# Mutating a minibinder against a Blattodea globin domain-containing protein

The target was a globin domain-containing protein from Blattodea.

Target sequence: MGNPLSSLTGGGTNPAMDLPDPDTGLTPREKTAVRRIWDIVKADTKQNGVDLLVMFFEVNPSYQRHFKSFKDVPLKDLPRNSKFQAHCTSVMYALTSIVDNLDDTGCLVEMLTKLGQNHHRHGISRQEFIDLKTTVLKLLKKKLGSKFTTEDEAAWNKTLDVAYSVIFKGLDKSQGSGSK

Starting binder sequence: NEEELNAQIDVTIDDLEDEDEEAVEVLKAIRKGDRSKETIEKAKKILRKYPGSLFFVQIDINYLIKLLDQQ

Backbone model:
């Protein structure tokens, strides 16, 4: 129990590292994994954001039509389109804000609830959020390879599921009965 | 930087041009180079009424507000 290296290295044998946050269900070990992975990704925020959304539209071509600023830009031209790049940076900023607030549940819940309400107004479905989660996980695997372990993937998947549960509550709250 | 700010403004104008003439007008002034404290604060005040937007449907205005705070 008194292994100071365990405390300094994220508590590999420290049982407190596996106690779920009562509000999110995320453990400190899971949060540490999420932050570590994101620190690597945000070293090149613009390019990783571009890669994320290009991949998203490759798999889901119909979703591009939601974006007034670049709905008619061919996919091959998006990486150099300045309005697309601006949107990609904005998405990465929003994802970074989620990761940065994993220990501030009040802020996280408020932010994600408002986000769900906003997307309901624009007719965005739960499935579109799920498709984005799939793309985020695929990007992380592609960019990090063996540095993105099975445990890291599980932590990221759980974190996105927690975030989506709050977003979906925001969708439901704004109309009183779920639907799109 | 100036290029990034201008791109964020351009997308936001596209998103708001049929919904909020006042927001569009002040953003166009900033786009043309107005960096006065009065104009920047007016833009931030107007834009704060819009909720954040994560993901892909429209630009997340919170990032634009962050860039305006740096002016």
């Amino acid at each position: 129990m008194g292994n100071p290296l365990s405390s300094l290295t994220g508590g590999g044998t420290n049982p407190a590292m596996d106690l779920p946050d009562p509000d999110t269900g995320l453990t400190p070990r899971e949060k540490t994994a999420v932050r570590r992975i994101w620190d690597i990704v945000k070293a090149d925020t613009k390019q990783n954001g571009v890669d994320l959304l290009v991949m998203f539209f490759e798999v889901n071509p119909s979703y591009q039509r939601h974006f007034k600023s670049f709905k008619d830009v061919p996919l091959k031209d998006l990486p150099r389109n300045s309005k697309f790049q601006a949107h990609c940076t904005s998405v990465m900023y929003a994802l970074t804000s989620i990761v940065d607030n994993l220990d501030d549940t009040g802020c996280l819940v408020e932010m994600l609830t408002k986000l769900g309400q906003n997307h309901h107004r624009h007719g965005i479905s739960r499935q579109e959020f799920i498709d984005l989660k799939t793309t985020v996980l695929k990007l992380l695997k592609k960019k990090l390879g063996s540095k993105f372990t099975t445990e890291d993937e599980a932590a990221w998947n759980k974190t996105l599921d927690v975030a989506y549960s709050v977003i979906f509550k925001g969708l439901d709250k704004s109309q009183g009965s779920g639907s799109k | 930087n100036e290029e990034e700010l201008n791109a964020q403004i351009d997308v936001t104008i596209d998103d708001l041009e049929d919904e909020d003439e006042e927001a569009v007008e002040v953003l166009k002034a900033i786009r043309k180079g107005d960096r006065s404290k009065e104009t920047i604060e007016k833009a931030k005040k107007i834009l704060r009424k819009y909720p954040g937007s994560l993901f892909f449907v429209q630009i997340d205005i919170n990032y634009l507000i962050k860039l305006l705070d740096q002016q």

All structures and binding effects described here were predicted by computation, and none was measured.

## K66R

The binder mutation K66R reduced predicted affinity, so the starting design remained the parent sequence. K66, on helix 4, had rested against target Y93, whereas arginine found no lasting partner. Binder F56 also lost its contact with target F67, and binder I59 with target S90. Since the charge was conserved, the difference probably lay in side-chain shape.

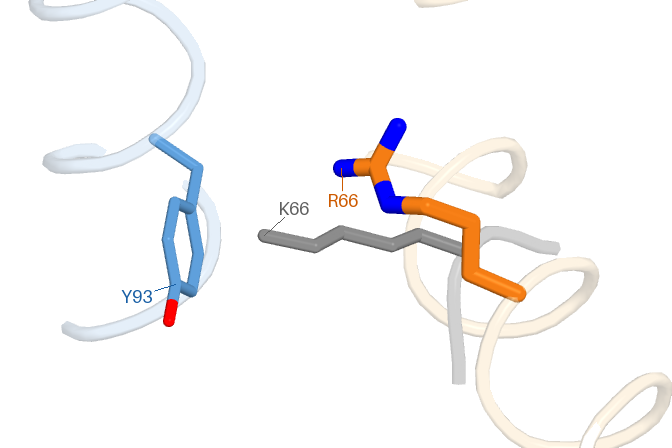
K66R beside target Y93, with the old side chain in gray, the new one in orange and the target in blue. In every panel, a dashed line is a polar contact in that particular model; the discussion ignores those that don't recur across predictions.

## D60E

The D60E mutant was predicted to bind far better and became the parent sequence. On helix 4, D60 had lain against target S90, with a backbone hydrogen bond to it. Glutamate instead packed against target H87 and hydrogen-bonded to it. The binder shifted, bringing its F55 onto target I167 and its F56 onto H87, while giving up contacts that included the hydrogen bond from its Q8 to the backbone of target A86. The gain may have reflected this reseating as well as the new bond.

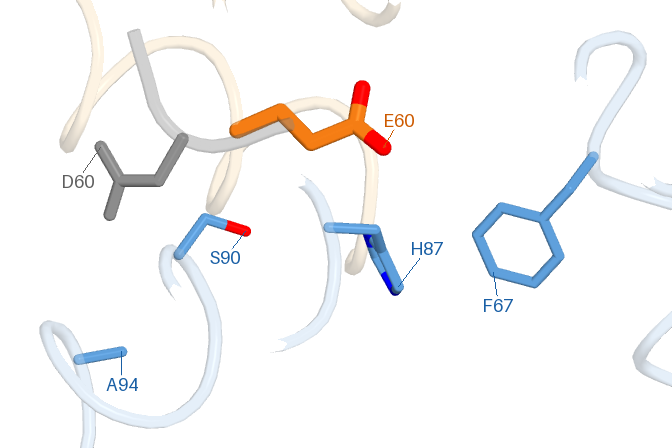
D60E with target F67, H87, S90 and A94.

## F55V

Predicted affinity fell sharply with F55V, which was discarded. The helix 4 phenylalanine had reached target L115, F129 and I167, but valine fell short of I167. Next door, binder F56 lost touch with the target's own F56 and with E128. This hydrophobic pocket seemed to need more bulk than valine offered.

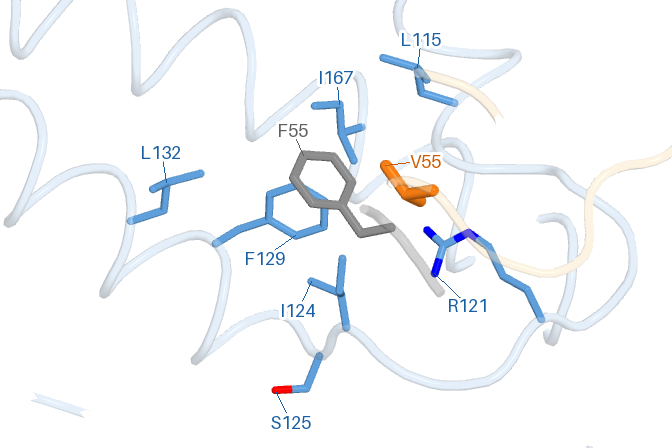
F55V among target residues including L115, F129 and I167.

## I59W

I59W was expected to reduce affinity, and isoleucine was kept. From helix 4, I59 had covered target S90, V91 and A94. Tryptophan left S90 and extended to target L115 and L132, while binder F55 picked up target H119. The contacts alone did not explain the decrease, though the indole may have been an awkward fit.

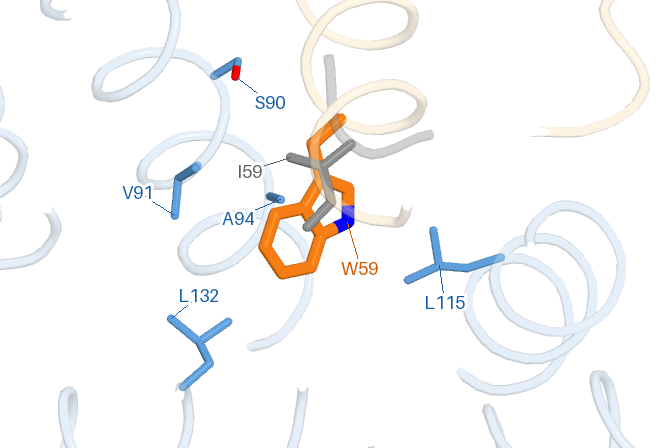
I59W with target S90, V91, A94, L115 and L132.

## E4F, P51I, F55L and F56V

Together, E4F, P51I, F55L and F56V greatly reduced predicted binding, and none was retained. The mutant could not be placed reliably on the target. In the parent sequence, E4 and P51 had only grazed target T89 and N118, respectively, whereas F55 filled its pocket and binder F56 nestled among target F56, F67, H87, V91, E128 and L132. Removing both rings was the likeliest cause, although the mutations could not be judged separately.

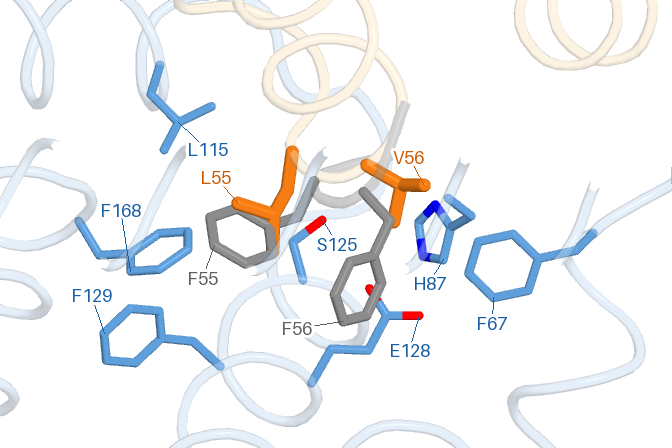
F55L and F56V laid onto the parent pose, near target F67, H87, L115, E128 and F129.

## A7I, Q8L, D15Y and F56S

The mutant carrying A7I, Q8L, D15Y and F56S was expected to be a much weaker binder and was dropped. No convincing complex emerged. On helix 1, Q8 had leaned on target A86, A7 had brushed S82 and A86, and D15 had skimmed F67 and K68. Trading the well-enclosed binder F56 for a small polar serine was the obvious suspect, but the helix 1 mutations could have contributed.

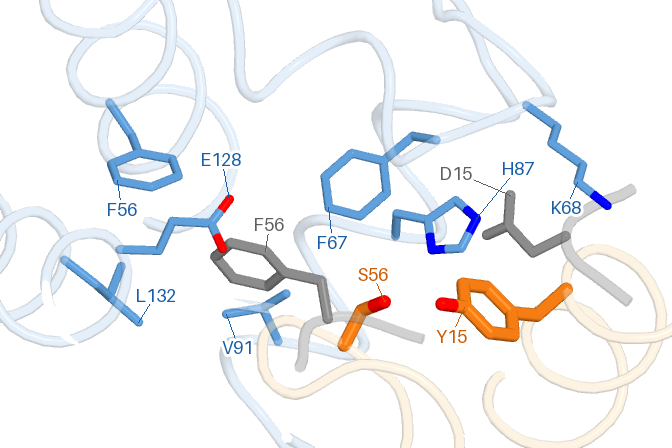
F56S and D15Y with target F56, F67, K68, H87, V91, E128 and L132.

## V11T

With V11T, predicted affinity decreased steeply, so valine stayed. V11 had sat on helix 1 against target K83 and A86, and the mutant had no well-defined binding mode. Threonine is almost the same shape as valine, with a hydroxyl replacing a methyl, which suggested that this spot tolerated polarity poorly.

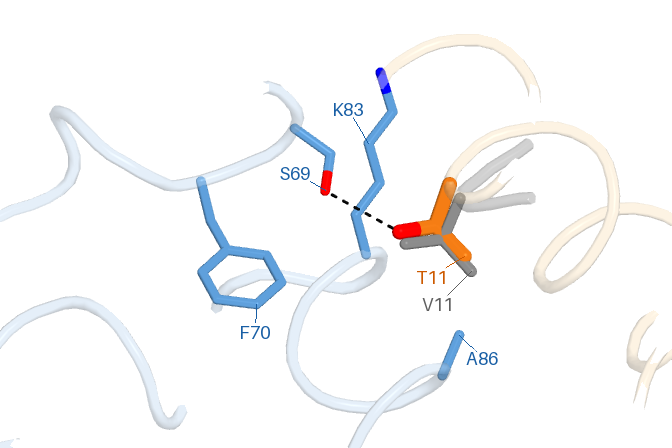
V11T with target S69, F70, K83 and A86.

## V11E

V11E was predicted to bind far worse than the parent sequence and was set aside. Valine's fit against target K83 and A86 again gave way to an uncertain placement. A carboxylate might in principle have paired with K83, but the cost of stripping its water probably outweighed any attraction.

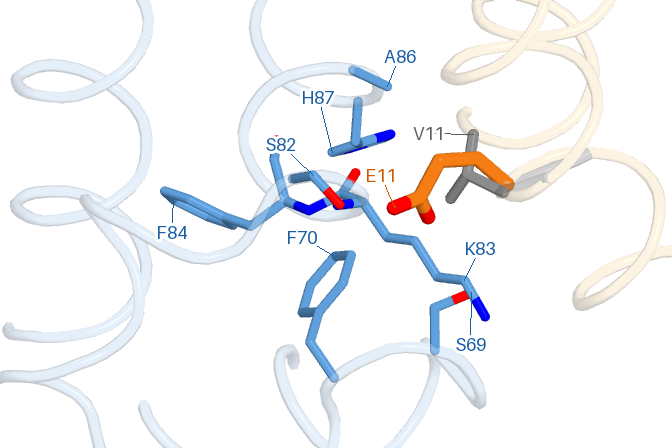
V11E laid onto the parent pose, near target S69, F70, K83, A86 and H87.

## F56W

F56W improved predicted binding and joined D60E in the parent sequence. Tryptophan preserved the packing against target F56, F67, H87, V91 and L132, added I124, and hydrogen-bonded to E128, which phenylalanine had simply lain against. An indole appeared well suited to a largely hydrophobic pocket with a carboxylate available for its NH. Elsewhere, binder A7, L54 and F55 gained contacts with target S82, H122 and I124, respectively.

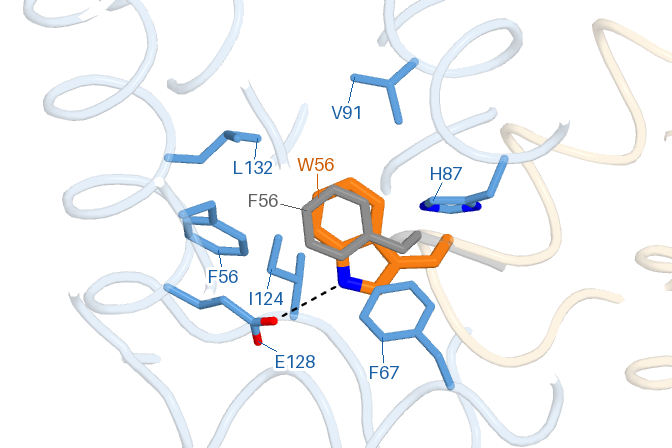
Binder F56W with target F56, F67, H87, V91, I124, E128 and L132.

## Q8E, D14S, D15E and K66H

Combining Q8E, D14S, D15E and K66H caused a large decrease in predicted affinity, and the parent sequence stood. The mutant's position on the target was unresolved. Binder D14 had formed a salt bridge with target K83 and a hydrogen bond with S69, while binder Q8 and K66 had met A86 and Y93, and D15 had hardly reached K68. Serine could not have kept the salt bridge, a plausible cause that was not tested alone.

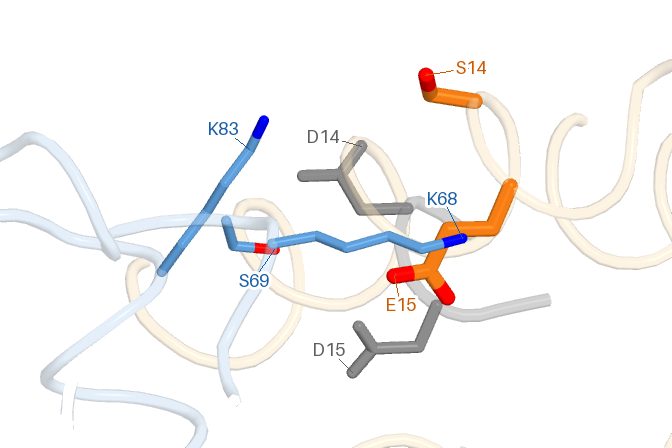
D14S and D15E laid onto the parent pose, with target K68, S69 and K83.

## E60N

Predicted binding was essentially unchanged by E60N, so glutamate remained. Asparagine no longer packed against target H87 but still hydrogen-bonded to it, and both N60 and binder Q8 formed hydrogen bonds to target S90. Because asparagine is neutral and about the size of aspartate, neither glutamate's charge nor its length seemed essential in this background.

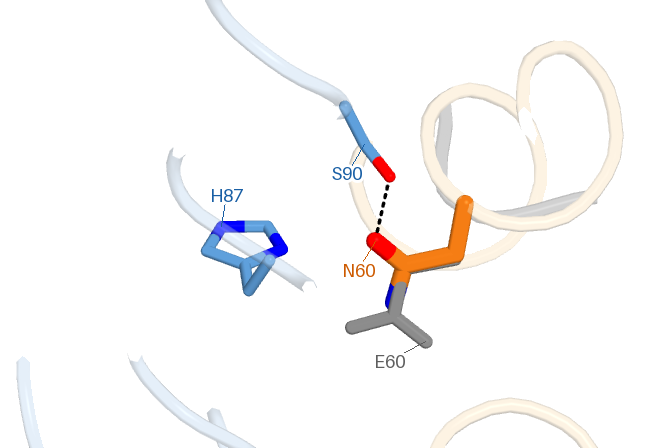
E60N with target H87 and S90.

## Y63F

The Y63F mutant was predicted to bind about as well as the parent sequence and did not replace it. Either ring at this helix 4 position lay across target T89, S90 and Y93, although binder F55 lost target F129 in the mutant. The tyrosine hydroxyl apparently contributed little.

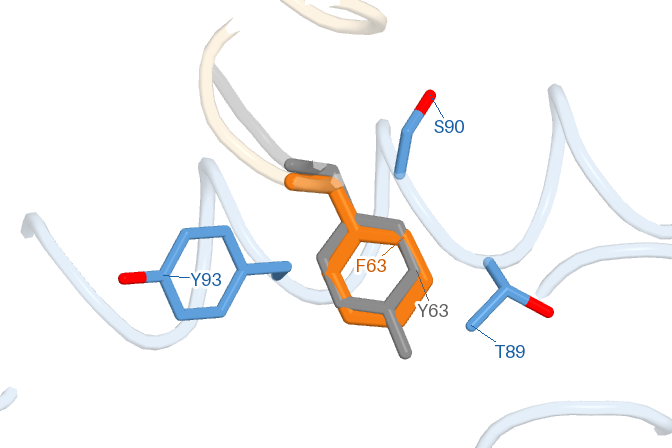
Y63F with target T89, S90 and Y93.

## E60R

E60R left predicted affinity about the same and was not adopted. Despite the reversed charge, arginine both packed against target H87 and hydrogen-bonded to it, as glutamate had. Helix 1 gained polar contacts with target K68 and S90, while binder D10 lost target K83 and W56 lost target F56. Glutamate, asparagine and arginine all shared a hydrogen bond to H87 that aspartate had lacked, suggesting that it mattered more than charge.

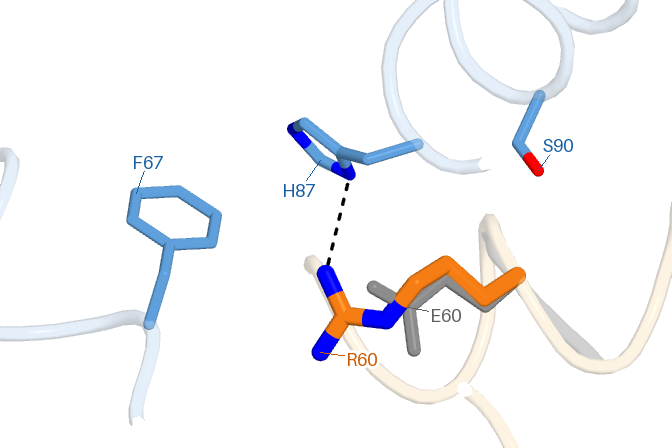
E60R with target F67, H87 and S90.

## Q8L, P51N, L54S and Y63F

The combination of Q8L, P51N, L54S and Y63F was expected to enhance affinity, and all four entered the parent sequence. L8 kept glutamine's contact with target A86, and F63 stayed over T89, S90 and Y93. In the binder loop, P51 had made a backbone hydrogen bond to target N118 and L54 had rested on H122, but their replacements touched the target only lightly.

The new contacts arose elsewhere: binder S53 met target R121, and target K68 gained a backbone hydrogen bond with D14 and a salt bridge with E17. Meanwhile, binder F55 lost target F129 and W56 lost I124. The benefit may therefore have been indirect. Y63F had been neutral alone, and no single mutation could be credited.

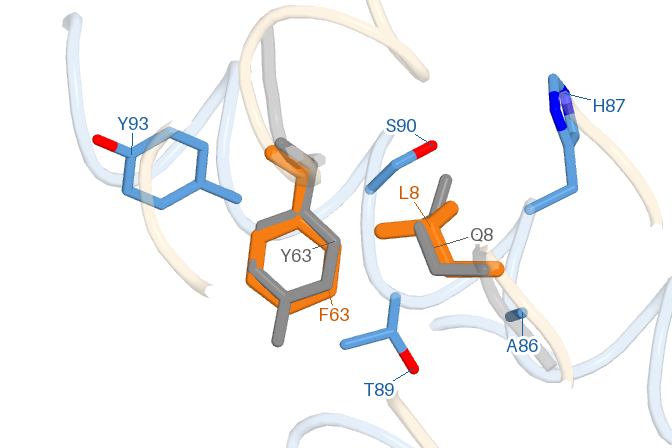
Y63F and Q8L with target A86, H87, T89, S90 and Y93.

## L8V, V11E, D15T and I59F

With L8V, V11E, D15T and I59F, predicted binding was strongly reduced, and the set was rejected. V8 still touched target A86, and T15 remained peripheral. Position 11 left target K83 to hydrogen-bond with H87, and F59 added target L115 to isoleucine's contacts. Binder F55 gained partners, but D10 lost target K83, and D14 and E17 lost their bonds to K68. Both V11E and a larger ring at 59 had been unfavorable before, so either could have contributed here.

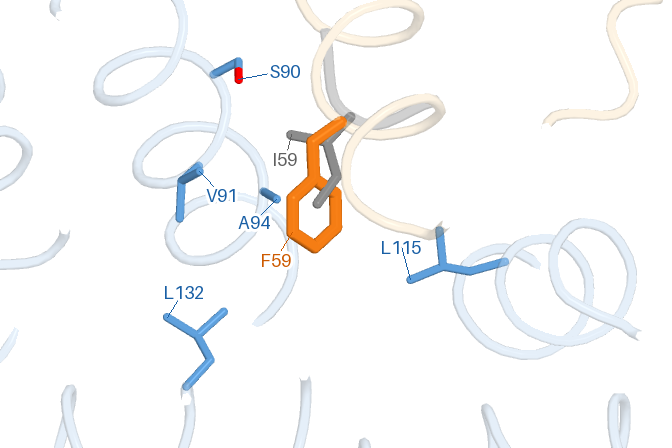
I59F with target S90, V91, A94, L115 and L132.

## V11K

The V11K mutant was expected to be a weaker binder, and valine was retained. Where valine had touched only target K83, lysine also reached S69, F70 and H87. However, binder D10 and D14 stopped packing against K83 and S69, respectively, and binder F55 lost its backbone hydrogen bond with target H122. The long, charged side chain seemed to be accommodated at the expense of other contacts.

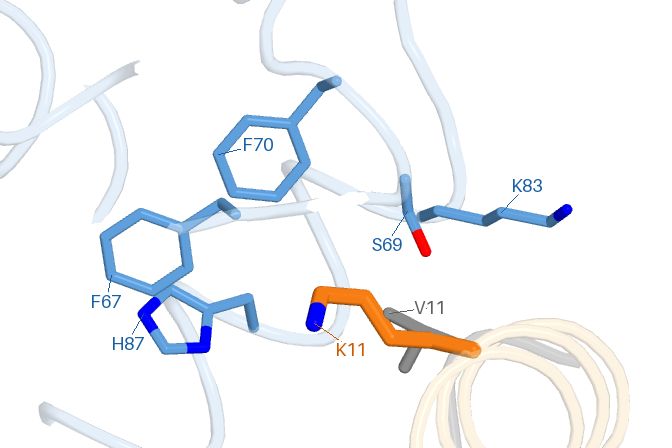
V11K with target F67, S69, F70, K83 and H87.

## The design carrying Q8L, P51N, L54S, F56W, D60E and Y63F

The best design combined D60E, F56W and the set of Q8L, P51N, L54S and Y63F. It was predicted to bind far better than the starting design, with a confidently modelled interface.

Final binder sequence: NEEELNALIDVTIDDLEDEDEEAVEVLKAIRKGDRSKETIEKAKKILRKYNGSSFWVQIEINFLIKLLDQQ

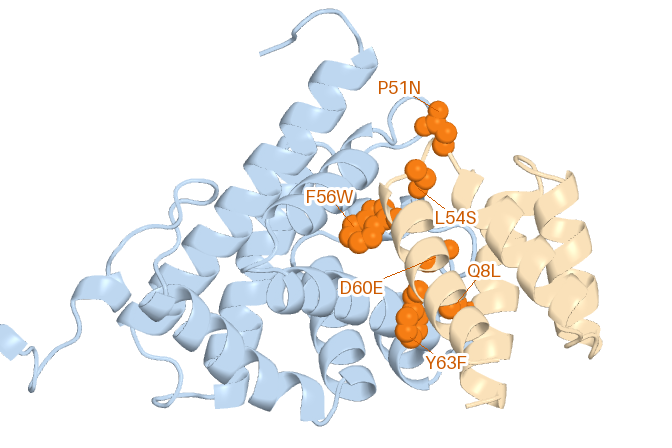
The final complex, with the target in pale blue, the binder in pale orange and side chains that differ from the start as orange spheres.

## What this target wanted from a binder

The predictions favored a hydrophobic core presented by binder helix 4. Position 55 did best with phenylalanine, against target L115 and I124, and position 56 with tryptophan, which filled the pocket around target F67, V91 and L132 while bonding to E128. Isoleucine at 59 suited the surface of target S90, V91 and A94. Position 60 favored a hydrogen-bonding partner for target H87, whether glutamate, asparagine or arginine. Near target Y93, either tyrosine or phenylalanine served at 63, and lysine was preferred to arginine at 66.

On helix 1, the predictions favored a small nonpolar valine at 11 beside target K83. Around it in the best design, binder L8 covered target A86, and acidic side chains met the target's lysines, D14 pairing with K83, and E17 and the adjoining D18 with K68. The backbone of binder S53 and F55 also hydrogen-bonded to that of target H122.

The predictions argued against smaller side chains at 55 and probably 56, polar or charged residues at 11, aspartate at 60 and a bulky ring at 59. At both 11 and 59, larger side chains touched more of the target yet lowered predicted affinity, so fit appeared to matter more than reach.